# Shaping a minibinder against cytochrome c

The target was cytochrome c from Alphaproteobacteria: MTTYKAIFSGLALLGLAACSDNFESADATNNAAVADGKILYNEHCASCHGEDLKGEPNWRVANEDGTLPAPPQDDSGHTWHHPDTLLFNYTKGGGASIAPEGFKSNMPGFKDTLSDSDIWATLSYIKSRWSIASQARQARMNKTP

The starting minibinder was: MSLLELFLEKMKEQLKKNNVEEAQDLVIDYFIEEKGITEEEYMKIIVELIEEEPELFKEFYNEFVSGKGVSLEEFRDHLYSIFQI

A model of the two together, with the target as the first chain:
């Protein structure tokens, strides 16, 4: 905790800080979430999934060690085939949380790196990169809480 | 008809016109969009075929897939791609 943050007028900054972004859903129309999500995606996801969301070459074929390459996150992959709750839980818990016995996932869990709000922002960005058709199809899988 | 039997019938139908990757994507769309099967239920079908019905999986591969330039192991990997998220 740095002392220079205590120098600001606390009441004005406290008001803005008390209204911090707290994303609770994947929403491709939330510009703040998408902007934050793009930064987070490039920092934490793009090294495997590509800045262009195209994944690794030949991603459908397992490596020799039985792990599968990072898939595309755009329309060409399977990410949009899953409801938001699964996408959130998969990102937070990692690929091992749903992988069948017999092959290993290299997808890490982000629970200790990204807040829940950060995960929702990242998913909002990814969703914003889908075609309108894919967004509509995926939205039908989501149930109202 | 079981969901596994329906999957194999639809997969066979799509393989007549498509490579393995395209056939699977079309079958996923059919199950989720037209039949209203959840992706979780679809994922269970894949696990059932590969892990619980290995002889059926091998027979289907030999009859409908082996001529597509894809090994048995590669076909298994393509079916598991739904778990790549």
């Amino acid at each position: 905790m740095t002392t220079y943050k205590a120098i600001f007028s606390g009441l004005a900054l406290l008001g803005l800080a008390a209204c911090s972004d707290n994303f609770e859903s994947a929403d491709a129309t939330n510009n703040a979430a998408v902007a934050d999500g793009k930064i987070l995606y490039n920092e934490h996801c793009a090294s495997c999934h590509g800045e262009d969301l195209k994944g690794e070459p030949n991603w459908r074929v397992a490596n020799e060690d039985g792990t599968l390459p990072a898939p595309p996150q755009d329309d060409s992959g399977h990410t949009w085939h899953h409801p938001d709750t699964l996408l959130f839980n998969y990102t937070k818990g990692g690929g091992a949380s749903i992988a069948p016995e017999g092959f290993k996932s290299n997808m890490p869990g982000f629970k200790d790196t990204l807040s829940d709000s950060d995960i929702w922002a990242t998913l909002s960005y990814i969703k914003s990169r889908w075609s309108i058709a894919s967004q509509a199809r995926q939205a039908r899988m989501n149930k109202t809480p | 008809m079981s969901l596994l039997e329906l999957f194999l019938e639809k997969m066979k139908e799509q393989l007549k016109k498509n490579n393995v990757e395209e056939a699977q994507d079309l079958v996923i769309d059919y199950f989720i969009e037209e039949k209203g099967i959840t992706e979780e239920e679809y994922m269970k079908i894949i696990v059932e075929l590969i892990e619980e019905e290995p002889e059926l999986f091998k027979e289907f591969y030999n009859e409908f897939v082996s001529g597509k330039g894809v090994s048995l192991e590669e076909f298994r990997d393509h079916l598991y791609s739904i778990f790549q998220i």

Every structure and binding outcome here was predicted by computation, not measured.

## The histidine patch and its surroundings

As a result of Glu39Lys + Phe83Tyr, predicted affinity fell sharply. Glu39 had rested against target His82 and Pro83, and Phe83 against target Pro100 and Phe103. The variant could not be placed reliably on the target, so neither the charge reversal nor the added hydroxyl could be singled out.

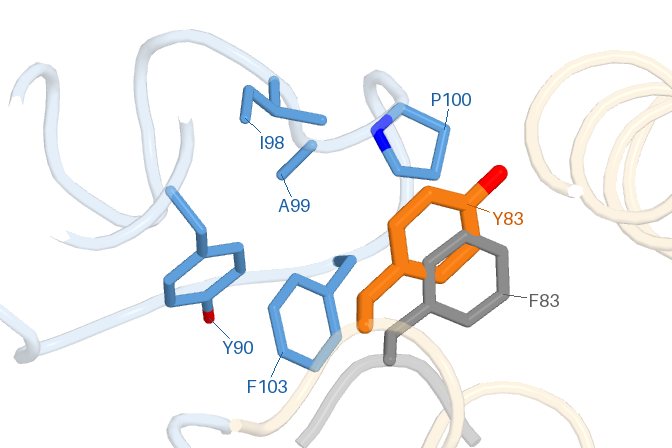
Phe83Tyr near target Pro100 and Phe103, with the old side chain gray, the new one orange and target residues blue. These views use one predicted model apiece and draw its polar contacts as dashes; some don't hold up in repeat predictions, and the text doesn't count them.

The Ile32Leu + His78Tyr pair boosted modelled affinity and became the incumbent, the design to beat. In the binder's second helix, position 32 traded target Met141 for His81, while Tyr78, in the fifth, kept the old histidine's contact with target Arg60. Leucine's different branching may have suited the histidine ring, but neither substitution was tested alone.

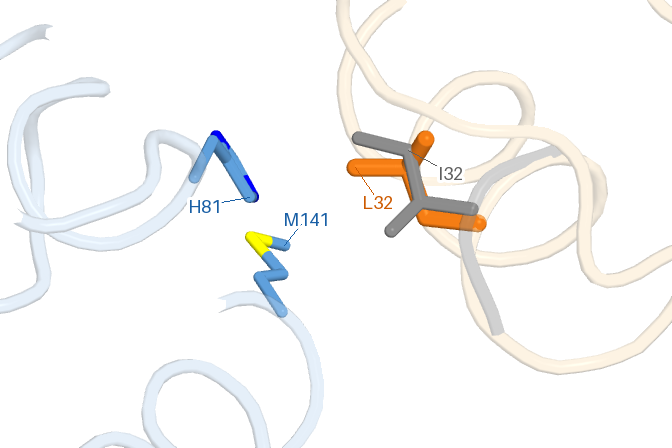
Ile32Leu beside target His81 and Met141.

Asp29Glu + Gln84Trp sent predicted binding far below the incumbent's. Glu29 preserved the salt bridge to target Arg137. Gln84, in the binder's tail, had hydrogen-bonded to the backbone of target Trp59 and Pro69; tryptophan lost those bonds and touched only target Leu68 and Ser105, making it the likelier culprit.

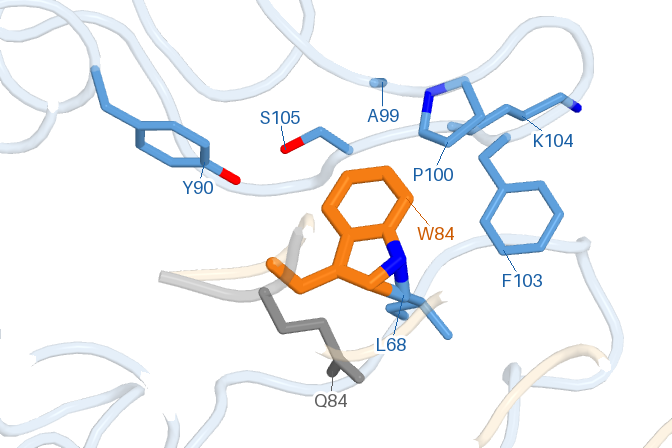
Gln84Trp among target Leu68, Phe103 and Ser105.

With Glu21Asp + Ile82Thr, computed affinity decreased. Asp21 still paired with target Arg60. Thr82 kept a backbone hydrogen bond to target His82 but gave up isoleucine's packing against target His78, His81 and His82, suggesting that these rings preferred a larger nonpolar neighbor.

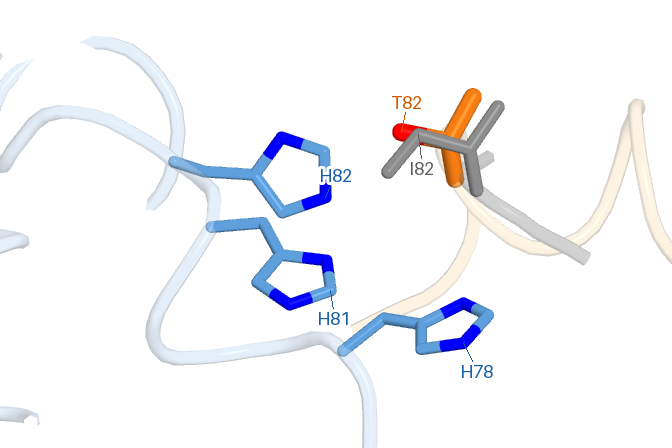
Ile82Thr facing target His78, His81 and His82.

The Glu39Met substitution raised predicted affinity and was carried forward. From the third helix, methionine lay against target His78, His81 and His82, where glutamate had met His82 and Pro83. Binder Gln24 and Tyr78 also gained hydrogen bonds to target Arg60. An uncharged side chain apparently suited the histidine patch better.

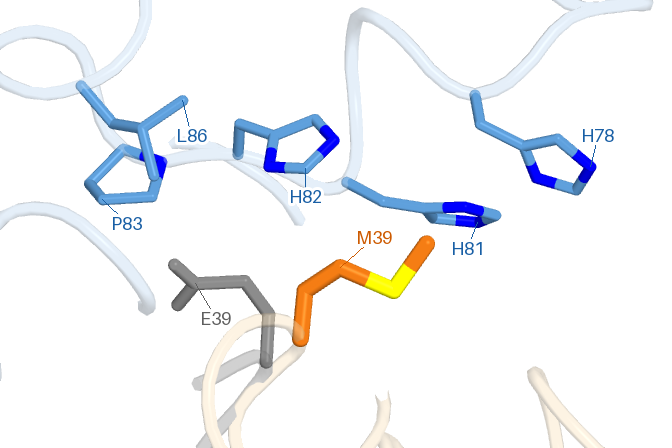
Glu39Met near target His78, His81, His82 and Pro83.

Ile85Ser, at the binder's C-terminus, brought modelled binding below the incumbent's. Isoleucine had nestled against target Thr79, His82 and Tyr90. Serine hydrogen-bonded to His82 but retained packing only with Tyr90, so the new polar bond probably failed to repay the lost nonpolar surface.

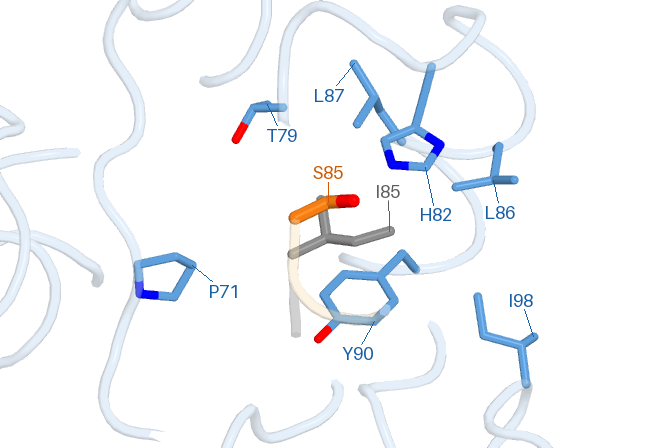
Ile85Ser among target Thr79, His82 and Tyr90.

## The arginines and the binder's tail

As a result of Asp25Gln, predicted affinity dropped steeply. Asp25, in the second helix, had formed a salt bridge with target Arg60 and a hydrogen bond with target His78. With a neutral amide there, no dependable binding arrangement emerged. Because this substitution came alone, it strongly suggested that the aspartate anchored the interface.

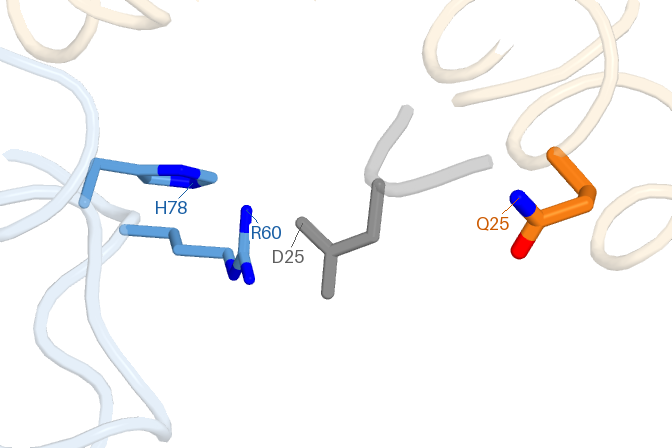
Asp25Gln near target Arg60 and His78, with the variant laid onto the earlier design's pose.

The Glu33Asp + Glu51Gln pair compromised computed affinity. Asp33 kept the salt bridges to target Arg137 and Arg140 but no longer lay along Arg137. Gln51 replaced a likely repulsion from target Glu101 with a hydrogen bond to its backbone. That looked helpful, so the shorter reach at position 33 may have been the cost.

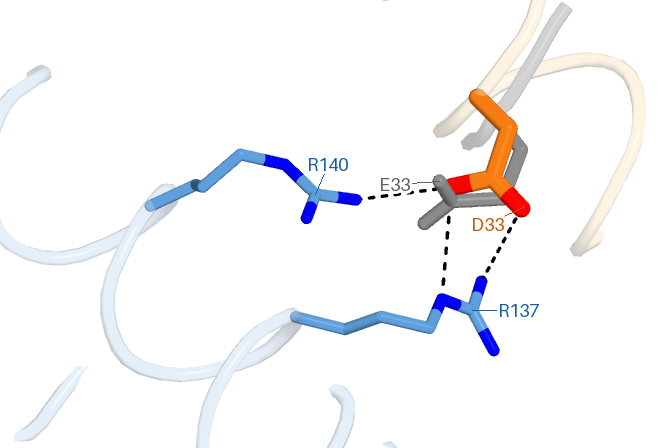
Glu33Asp opposite target Arg137 and Arg140.

Asp77Trp + Gln84Ile left predicted binding well short of the incumbent's. Trp77 touched target Ala62 and Leu68 but lost aspartate's hydrogen bond to the Ala62 backbone. Ile84 still met target Leu68, Pro71 and Phe103, yet could not reproduce glutamine's hydrogen bonds to Leu68, Tyr90, Ser105 and Asn106. Nonpolar contact alone seemed insufficient along these target loops.

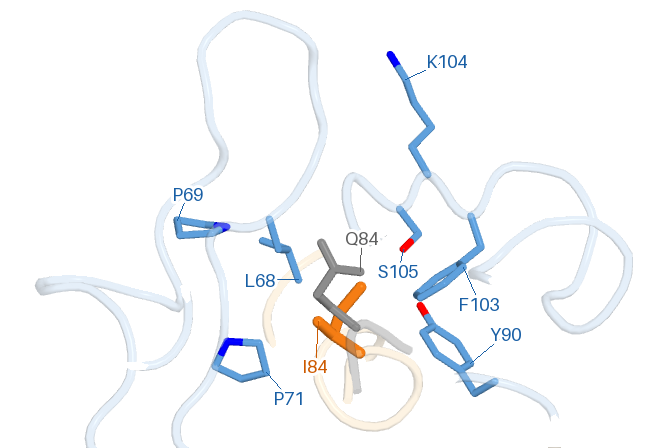
Gln84Ile among target Leu68, Pro71, Tyr90 and Phe103.

Following Glu21Ile + Leu32Ile, modelled affinity declined. Ile21 still touched target Arg60 but had no charge for a salt bridge. Restoring Ile32 moved that contact from target His81 back to Met141. Either change could have mattered.

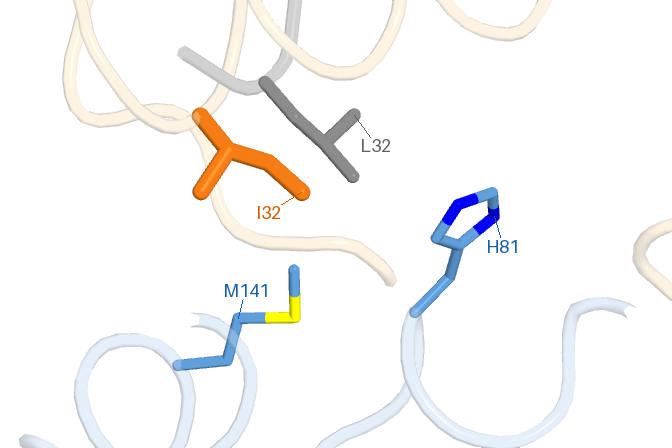
Leu32Ile beside target His81 and Met141.

The Glu33Ser + Phe83Met pair weakened predicted affinity. Ser33 offered a hydrogen bond to target Arg137 in place of salt bridges to Arg137 and Arg140. Met83 kept target Pro100 but lost Phe103. Both charge pairing and contact between aromatic rings were sacrificed, and their shares could not be separated.

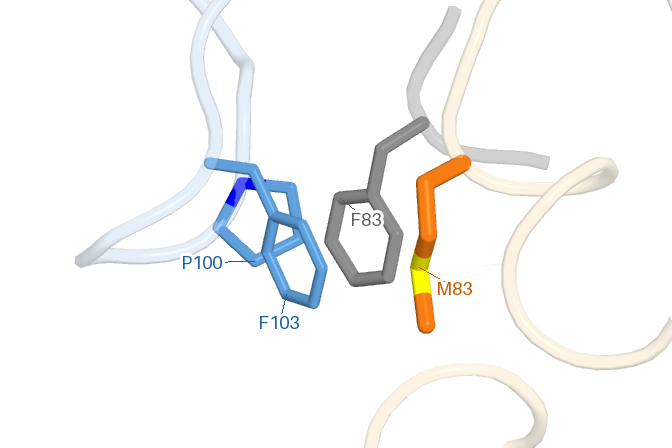
Phe83Met next to target Pro100 and Phe103.

Asp25Thr + Ile82Leu put computed binding far below the incumbent's. Leu82 still leaned on target His78 and added a backbone hydrogen bond to target His82. Thr25, however, made no lasting contact with the target. As with glutamine at this position, losing the carboxylate that paired with target Arg60 was the probable cause.

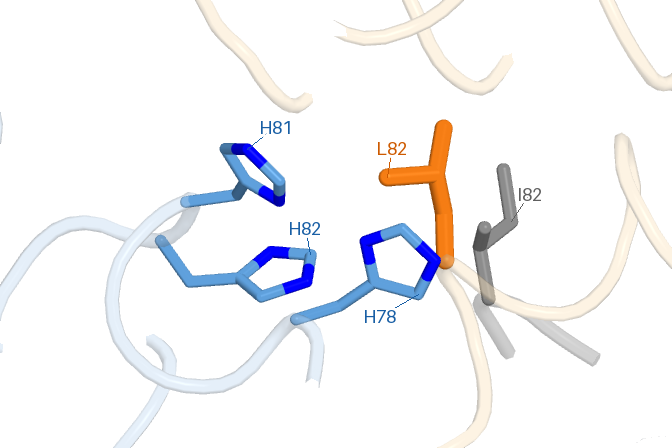
Ile82Leu facing target His78, His81 and His82.

After Glu51Lys + Ile85Val, predicted affinity held, and the incumbent stayed. Lys51 removed the like charge near target Glu101 but scarcely reached that residue. Val85 sat against target His82, Leu86 and Tyr90, suggesting that a smaller branched hydrocarbon could serve where serine had fallen short.

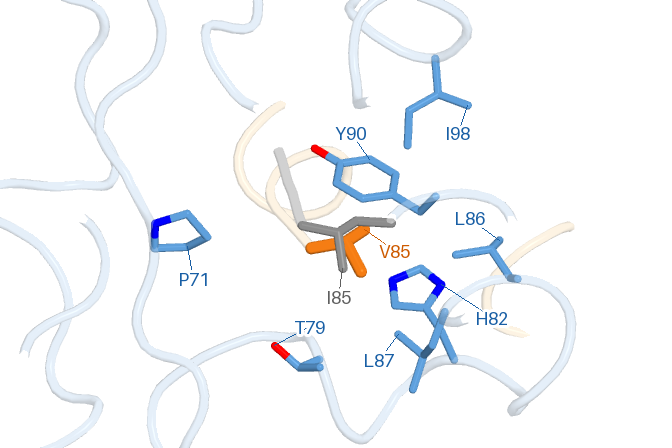
Ile85Val among target His82, Leu86 and Tyr90.

## The third helix and neighboring contacts

The Met43Phe + Asp77Glu pair cut modelled affinity severely. Position 43 switched from target His82 to Pro100. Glu77 kept its charge but lost contact with target Val61 and the hydrogen bond to the backbone of target Ala62. Aspartate's short reach may have mattered, although the bulky phenylalanine could also have shifted the fit.

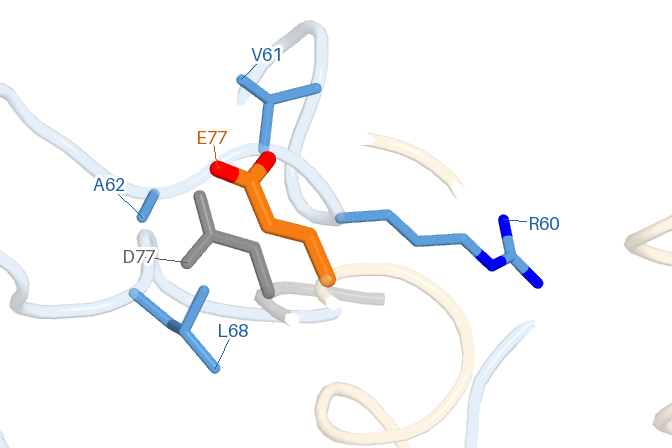
Asp77Glu near target Val61 and Ala62.

Met39Ser + Glu52Asn lifted predicted binding above the incumbent's, and both were kept. Ser39 gave up methionine's contacts with target His78 and His81 but hydrogen-bonded to target His82, while binder Ser81 regained a hydrogen bond to target His78. Position 52 had no persistent target contact before or after, though its lost charge may have contributed. Methionine and serine were both uncharged, which perhaps mattered more at position 39 than size.

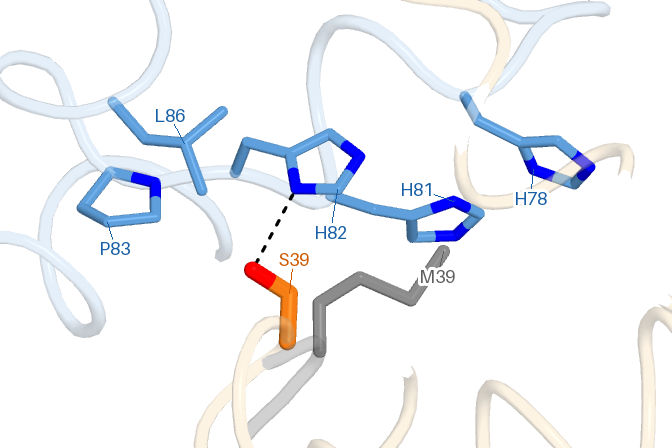
Met39Ser near target His78, His81 and His82.

As a result of Leu32Arg + Glu51Lys, computed affinity decreased. Arg32 left target His81 for Trp80, kept Met141, and brought a positive charge close to target Arg137. Lys51 moved a backbone hydrogen bond from target Gly102 to Glu101. Since Lys51 had appeared in an earlier neutral trial, repulsion between the arginines was the more plausible explanation.

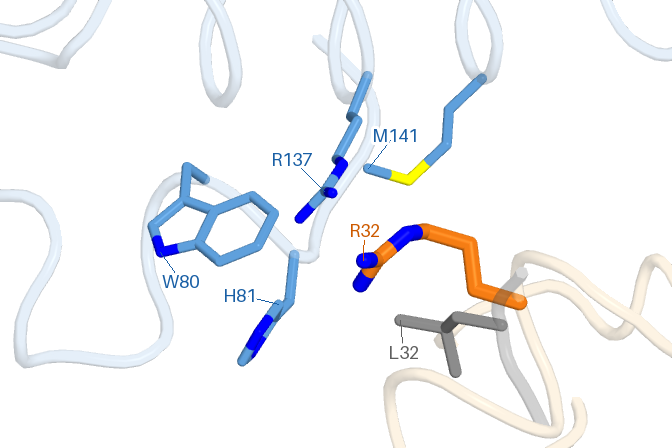
Leu32Arg among target Trp80, His81, Arg137 and Met141.

The Ile28His + Ile85Met pair greatly reduced predicted affinity. His28 stayed against target His81 and added a hydrogen bond to it, while Met85 extended the tail's contacts to target Leu87 and Ile98. Binder Asp77 lost target Leu68 and binder Ser81 lost target Trp59, but the contacts did not explain so large a drop.

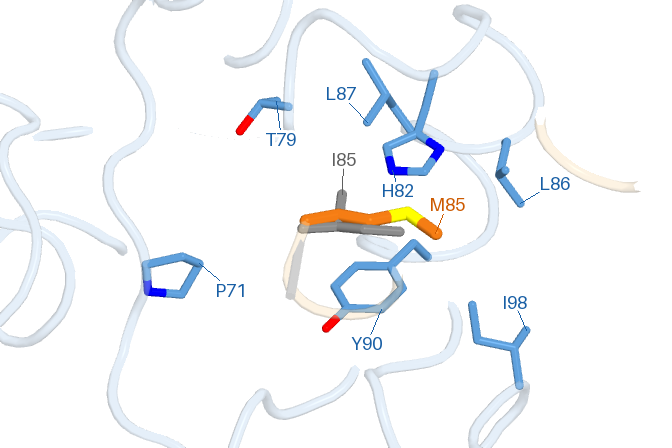
Ile85Met among target Leu86, Leu87, Tyr90 and Ile98.

Ile28Phe + Glu40Gln took modelled binding below the incumbent's. Gln40 touched target Leu86 as glutamate had. Phe28 reached target His78 as well as His81, but binder Ile82 and Ile85 lost their packing against target His82, and binder Ser81 its hydrogen bond to target His78. The larger ring may have crowded the patch.

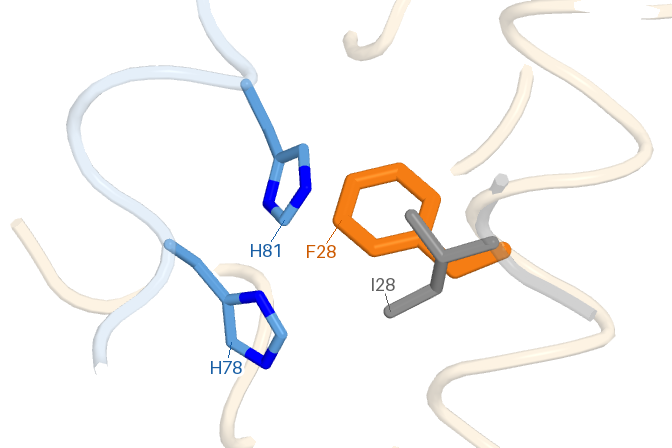
Ile28Phe beside target His78 and His81.

With Glu51Asn + Tyr78Ile, predicted affinity was about unchanged, and the incumbent remained. Asn51 lost the hydrogen bond to the backbone of target Gly102, and Ile78 lost tyrosine's contacts with target Arg60 and Val61. Binder Tyr80 gained a hydrogen bond to the backbone of target Glu101, which may have compensated, or the lost contacts may have counted for little.

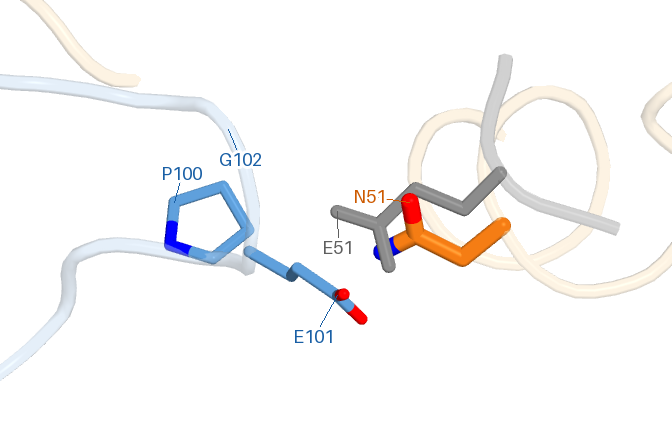
Glu51Asn near target Glu101 and Gly102.

## The whole interface

The best design carried Ile32Leu + Glu39Ser + Glu52Asn + His78Tyr. It was predicted to bind far better than the starting design, with a confidently modelled interface.

Its sequence was: MSLLELFLEKMKEQLKKNNVEEAQDLVIDYFLEEKGITSEEYMKIIVELIENEPELFKEFYNEFVSGKGVSLEEFRDYLYSIFQI

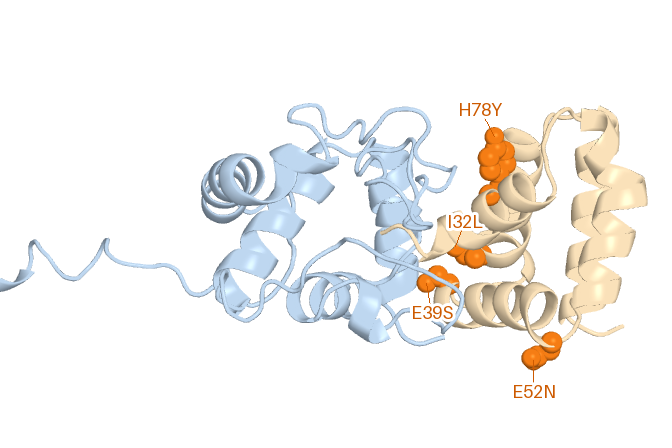
The final complex, with the target pale blue, the binder pale orange and side chains that differ from the start as orange spheres.

The predictions favored acidic side chains facing the target's arginines. Binder Asp25 against Arg60 had the clearest support, with Glu21 beside it and Asp29 and Glu33 meeting the Arg137 and Arg140 region. At the target's His78, His81 and His82, they favored medium-sized aliphatic residues at binder positions 28, 32 and 82, and an uncharged residue at 39.

Along the target's loops, the favored binder residues were Asp77 and Gln84 for hydrogen bonds to the backbone, and Phe83 against Pro100 and Phe103. Binder position 85 did best with isoleucine or valine near target Tyr90, while positions 51 and 78 appeared more tolerant.

The predictions argued most directly against neutralizing binder Asp25 or putting serine at 85. Paired substitutions also cautioned against a positive charge near target Arg137, rings at binder position 28, and nonpolar replacements for binder Asp77 and Gln84. Extra contacts alone were no guarantee of better predicted binding.